# Side-chain replacements in a minibinder against Doc toxin

The target is the bacterial Death on curing protein, Doc toxin.

Target sequence: MIVRIAAKAERDLEAIGDRIAVDNPARALGFVSELRDKCFGLADFPERFPLVPRYEAHGVRHRVHGSYLIFYRVQPEIVFHVLHGATDYADVRFAS

Starting binder sequence: SEEFKRLAREAIKVLEEVEKNPHFRSKVPLMIIQLEDMLDQKDKEIISEYIRFVINLSEEGIKEAKKLGDKKTTKLFKKVLKIAKKMQKILNQ

Structure prediction before any mutation:
Amino acid sequence: MIVRIAAKAERDLEAIGDRIAVDNPARALGFVSELRDKCFGLADFPERFPLVPRYEAHGVRHRVHGSYLIFYRVQPEIVFHVLHGATDYADVRFAS
Amino acid sequence: SEEFKRLAREAIKVLEEVEKNPHFRSKVPLMIIQLEDMLDQKDKEIISEYIRFVINLSEEGIKEAKKLGDKKTTKLFKKVLKIAKKMQKILNQ
Repeated sequence: MIVRIAAKAERDLEAIGDRIAVDNPARALGFVSELRDKCFGLADFPERFPLVPRYEAHGVRHRVHGSYLIFYRVQPEIVFHVLHGATDYADVRFAS
Repeated sequence: SEEFKRLAREAIKVLEEVEKNPHFRSKVPLMIIQLEDMLDQKDKEIISEYIRFVINLSEEGIKEAKKLGDKKTTKLFKKVLKIAKKMQKILNQ
């Protein structure tokens, strides 16, 4: 199974890397690489991570890495956001 | 282990108190879900990721609650942090 990273999620990854680089430039590239690996790792057993509250009917799931959440759905398998866990995800538009 | 699960349930109850605060109500549900999911989770790596997430967000919650002058919420997040660090030690045994 091939995992697609949507344009929104690619922008999220770039923004995360830029933000970390402000505080820890040596860590920024490695951390974004770890996030990408976790995104592509969703091809293996993609339903093992829990549904997001309030978005269960849309099939929105999430995988944790560090302080970040990888938001995805399974059919078709798409990562559509990567956000800091303190983000109020009610303000994020998952359905469109 | 039963101690590990007891600690996870205790942390959930503390976070449910944090959730009553409107400022944090929308920010903590995913911490609660990680704690709930680890009760049924068998993969030690995934459990470790969940604990790290809870630790990191508790530290952020302490900082934010202190900025707001919210002493009650600060104390609640410190309690969650202490519980999560205990769970981390148990997992690493």

All structures are computed, and the effect of each replacement is inferred from a model's assessment of the predicted interface rather than measured.

## Variant 1

Replacing binder tyrosine 50 with glutamine gives a variant that ranks higher than the starting design. In helix 3, Tyr50 rests against target Val64, which Gln50 only grazes. Nearby, binder Gln41 gains a hydrogen bond to the backbone of target Arg48, and binder Asp43 and Glu45 form salt bridges with target Arg48 and Lys38, respectively. Binder Ser26 loses its hydrogen bond to target Asp88, and binder Leu30 leaves target His62.

Removing the bulky ring may let the binder's acidic residues settle closer to the target's basic ones. This variant becomes the template, the design on which further replacements are made.

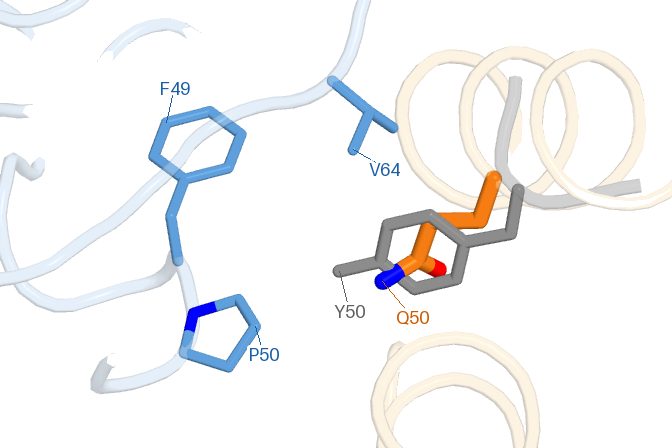
Tyrosine 50 to glutamine near target Phe49, Pro50 and Val64, with the old side chain in gray, the new one in orange and target residues in blue. Throughout, dashed lines are the polar contacts of just the one model drawn; a bond that most other predictions lack is treated as absent in the text.

## Variant 2

Three replacements in binder helix 3, glutamate 49 to arginine, arginine 52 to lysine and glutamate 60 to lysine, together rank far below the template. In the template, Glu49 forms salt bridges with target Lys38 and Arg63, Arg52 skims target Gly66, and Glu60 hydrogen-bonds to target Ser67 and His84. The variant cannot be placed reliably on the target. Charge reversal beside two basic residues is a plausible cause, but this variant does not separate the three effects.

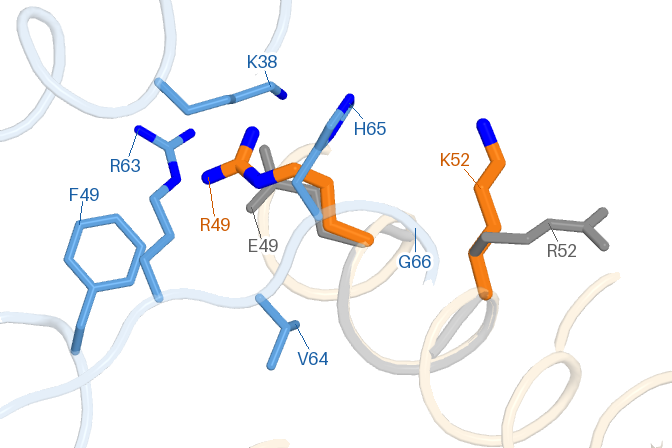
Glutamate 49 to arginine and arginine 52 to lysine, overlaid on the template's pose near target Lys38, Arg63 and Gly66.

## Variant 3

With glutamine 34 changed to leucine in helix 2, the binder is predicted to bind more weakly. Leu34 keeps the contact with target Val64 but cannot make glutamine's hydrogen bond to target His62. Binder Leu30 gains packing against target His62 and Leu69, while the binder's Gln41 hydrogen bond and Glu45 salt bridge disappear. The added nonpolar contact apparently does not repay the polar losses.

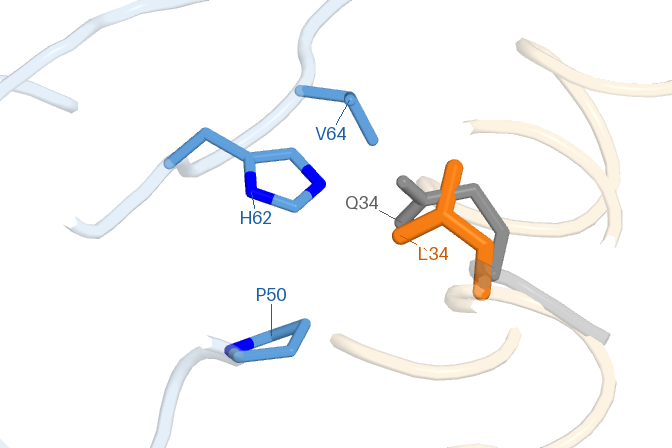
Glutamine 34 to leucine, with target Pro50, His62 and Val64.

## Variant 4

Changing binder isoleucine 46 to glutamine, in helix 3, lowers the ranking. Ile46 lies against both Arg48 and Phe49 in a target loop, whereas Gln46 retains only Phe49. The polar contacts of binder Gln41, Asp43 and Glu45 are also lost. The branched hydrocarbon may seat this part of the binder so that its neighbors can reach their partners.

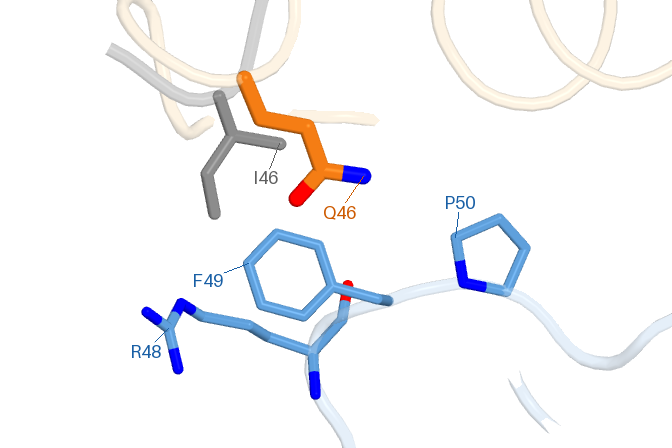
Isoleucine 46 to glutamine beside target Arg48, Phe49 and Pro50.

## Variant 5

The replacement of binder glutamate 60 with methionine leaves the ranking essentially unchanged. Hydrogen bonds to target Ser67 and His84 give way to packing against His84. Either those bonds contribute little or the new packing compensates for them. The template keeps Glu60.

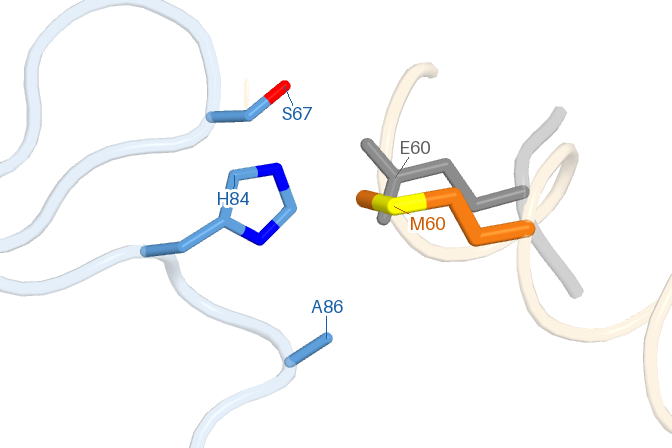
Glutamate 60 to methionine, with target Ser67, His84 and Ala86.

## Variant 6

This variant combines glutamine 34 to leucine, glutamine 41 to tryptophan and asparagine 56 to serine in the binder, and it ranks far lower. All three original residues make hydrogen bonds: Gln34 to target His62, the loop residue Gln41 to the backbone of target Arg48, and Asn56 in helix 3 to target Ser67. No dependable complex is predicted, so the new contacts are unknown. Leu34 alone costs less, which suggests that one or both of the other replacements add to the loss.

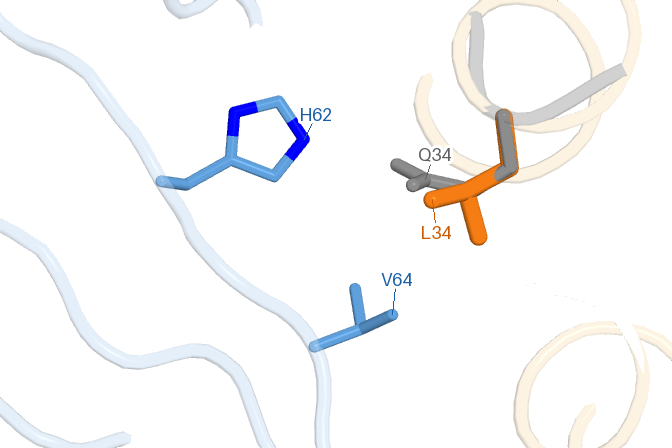
Glutamine 34 to leucine, superimposed on the template's pose beside target His62 and Val64.

## Variant 7

Exchanging binder isoleucine 46 for methionine makes predicted binding much weaker. Met46 still touches target Arg48 and Phe49, yet binder Gln41, Asp43 and Glu45 lose their polar contacts. Hydrophobicity alone thus seems insufficient, and isoleucine's compact, branched shape may matter. The contacts do not explain why the penalty exceeds that of glutamine.

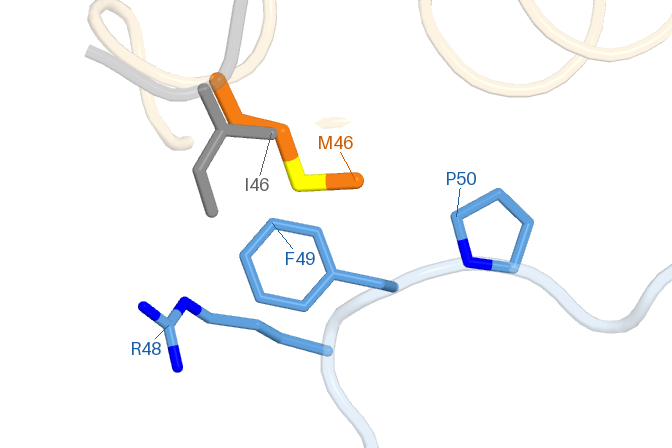
Isoleucine 46 to methionine, with target Arg48, Phe49 and Pro50.

## Variant 8

A change of binder glutamine 34 to arginine ranks below the template. Arg34 preserves the hydrogen bond to target His62 and the contact with Val64, and it adds both packing against His62 and a bond to its backbone. Only the hydrogen bond from binder Gln41 is lost, so the contacts account poorly for the result. One possible cost is a positive charge near target Arg63.

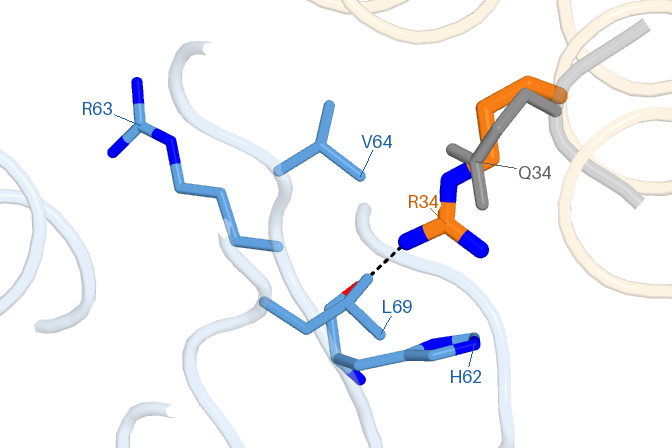
Glutamine 34 to arginine among target His62, Arg63, Val64 and Leu69.

## Variant 9

When binder asparagine 56 becomes threonine, weaker binding is predicted. Thr56 leans on target Ser67 without the hydrogen bond that Asn56 makes, and binder Glu60 also loses its bond to that serine. Threonine's hydroxyl sits closer to the backbone than asparagine's amide and may lack the necessary reach.

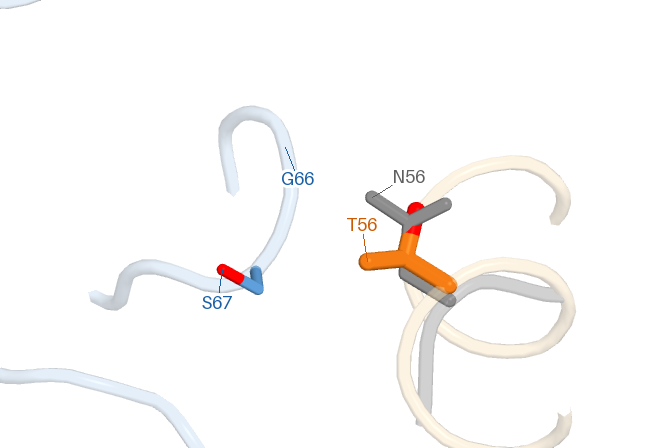
Asparagine 56 to threonine next to target Gly66 and Ser67.

## Variant 10

Replacing binder glutamine 34 with tryptophan drops the ranking sharply. Whereas Gln34 fits against target His62 and Val64, the variant has no well-defined placement on the target. The rigid indole is probably too large for the space over this target strand.

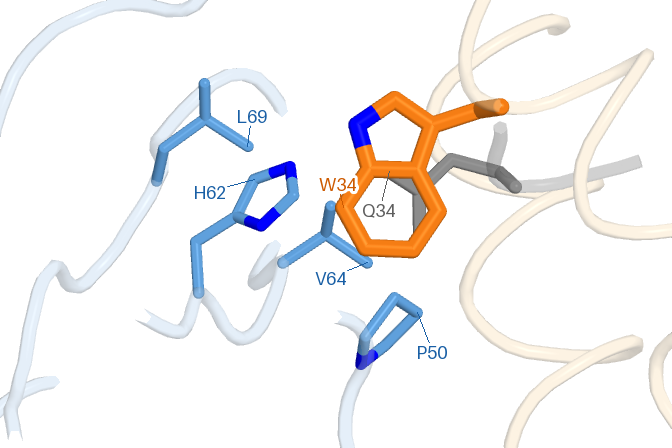
Glutamine 34 to tryptophan, with target Pro50, His62, Val64 and Leu69.

## Variant 11

The binder carrying arginine 52 to glutamate ranks about level with the template. Either side chain makes only glancing contact with target Gly66, which may explain why reversing the charge is tolerated. Binder Asn56 loses its hydrogen bond to target Ser67 here without evident cost, so that bond alone is unlikely to explain the Thr56 result. The template is unchanged.

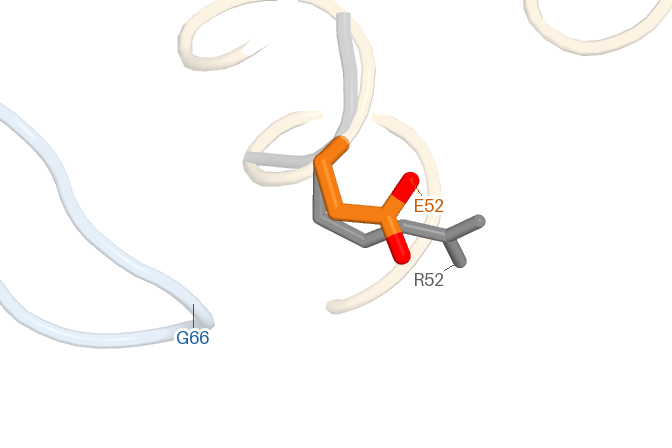
Arginine 52 to glutamate near target Gly66.

## Variant 12

On its own, the change of binder glutamate 49 to arginine is predicted to weaken binding greatly. The salt bridges to target Lys38 and Arg63 vanish, and Arg49 brings a positive charge close to Lys38. The polar contacts of binder Gln41, Asp43 and Glu45 go as well. This basic patch appears to need an acidic partner, and the same replacement could be enough to explain variant 2.

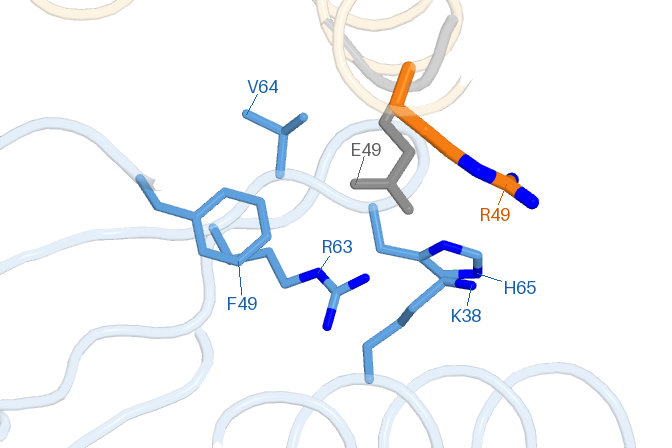
Glutamate 49 to arginine, with target Lys38, Phe49 and Arg63.

## Variant 13

Changing binder glutamine 34 to tyrosine yields a much lower ranking. The prediction gives no trustworthy arrangement to compare with glutamine's contacts at target His62 and Val64. Although tyrosine can form hydrogen bonds, its ring probably crowds the site, as proposed for tryptophan.

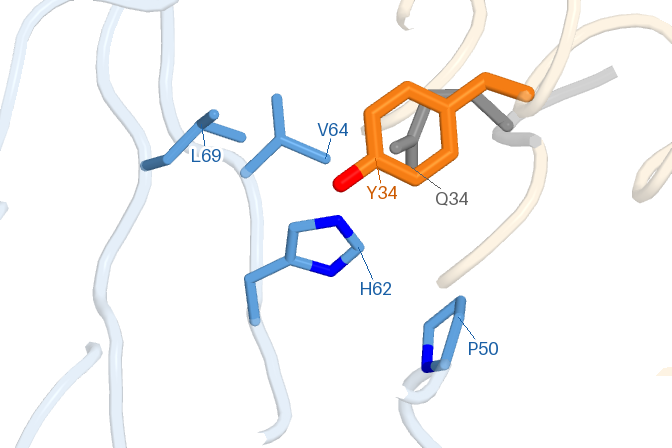
Glutamine 34 to tyrosine beside target Pro50, His62, Val64 and Leu69.

## Variant 14

Shortening binder glutamate 60 to aspartate makes no appreciable difference to the ranking. Asp60 scarcely reaches target His84, and the hydrogen bonds to target Ser67 and His84 are both gone. Together with the methionine result, this suggests that those bonds are dispensable. Glu60 stays in the template.

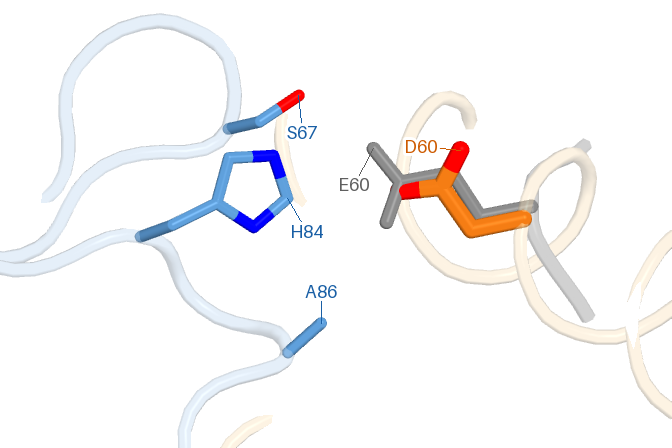
Glutamate 60 to aspartate, with target Ser67, His84 and Ala86.

## Variant 15

With serine 26 to lysine, leucine 30 to glycine and arginine 52 to glutamine, the binder is predicted to bind much more tightly. In helix 2, Lys26 keeps serine's contact with target Asp88 and adds a salt bridge to it. Leu30 lies against target Tyr89 in the template, whereas Gly30 only brushes target Gly85. Binder Ile33 now meets Tyr89 and leaves target Pro50. Gln52, like arginine, hardly contacts target Gly66.

Elsewhere, binder Phe53 gains contact with target Tyr68, binder Glu45 trades its salt bridge with target Lys38 for one with Arg48, and binder Gln41 loses its hydrogen bond. The new charge pair may help, and removing the leucine side chain may let helix 2 settle differently, but no replacement can be credited individually. All three pass into the new template.

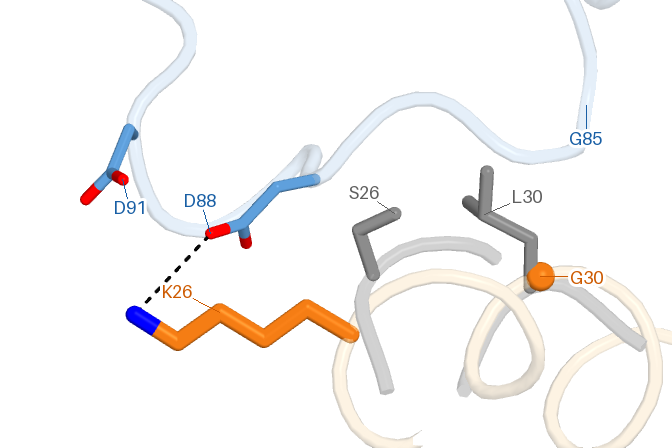
Serine 26 to lysine and leucine 30 to glycine near target Gly85, Asp88 and Asp91, with the previous binder overlaid on the new pose.

## Variant 16

Made in the new template, the change of binder isoleucine 46 to glutamine ranks far lower. Gln46 again keeps target Phe49 and loses Arg48. The salt bridges from binder Glu45 to target Arg48 and from binder Glu49 to target Arg63 break, and binder Ile33 leaves target Tyr89. A loss in both templates supports the inference that Ile46 positions the charged residues around it.

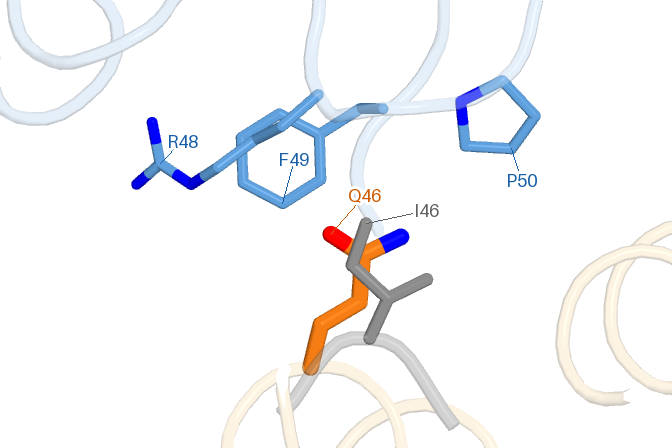
Isoleucine 46 to glutamine in the new template, with target Arg48, Phe49 and Pro50.

## Final design and target preferences

Variant 15 is the best design overall, ranking far above the start with a confidently predicted interface. It carries Lys26, Gly30, Gln50 and Gln52.

Final binder sequence: SEEFKRLAREAIKVLEEVEKNPHFRKKVPGMIIQLEDMLDQKDKEIISEQIQFVINLSEEGIKEAKKLGDKKTTKLFKKVLKIAKKMQKILNQ

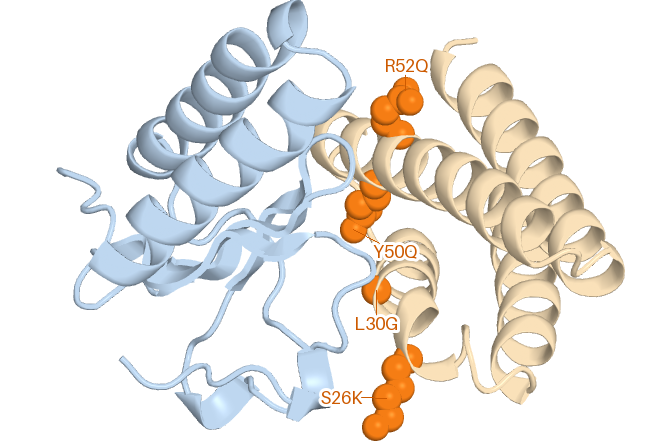
The final complex, with the target in pale blue, the binder in pale orange and side chains that differ from the start as orange spheres.

The predictions favor an acidic binder surface facing target Lys38, Arg48 and Arg63, with glutamate at position 49 supported by Asp43 and Glu45. They prefer compact, branched isoleucine at binder position 46, against target Arg48 and Phe49, and glutamine at position 34, bonded to target His62. Binder Phe53 provides an aromatic contact across target Val64, Ser67, Tyr68, Leu69 and Gly85, although no variant tests it.

Within the binder, glutamine is favored over tyrosine at position 50, and asparagine over threonine at 56. Lys26, opposite target Asp88, is favored as a set with Gly30 and Gln52. Positions 52 and 60 tolerate the single replacements tried. The predictions argue against a positive charge at binder position 49, glutamine or methionine at 46, and leucine, arginine or especially a large aromatic ring at 34.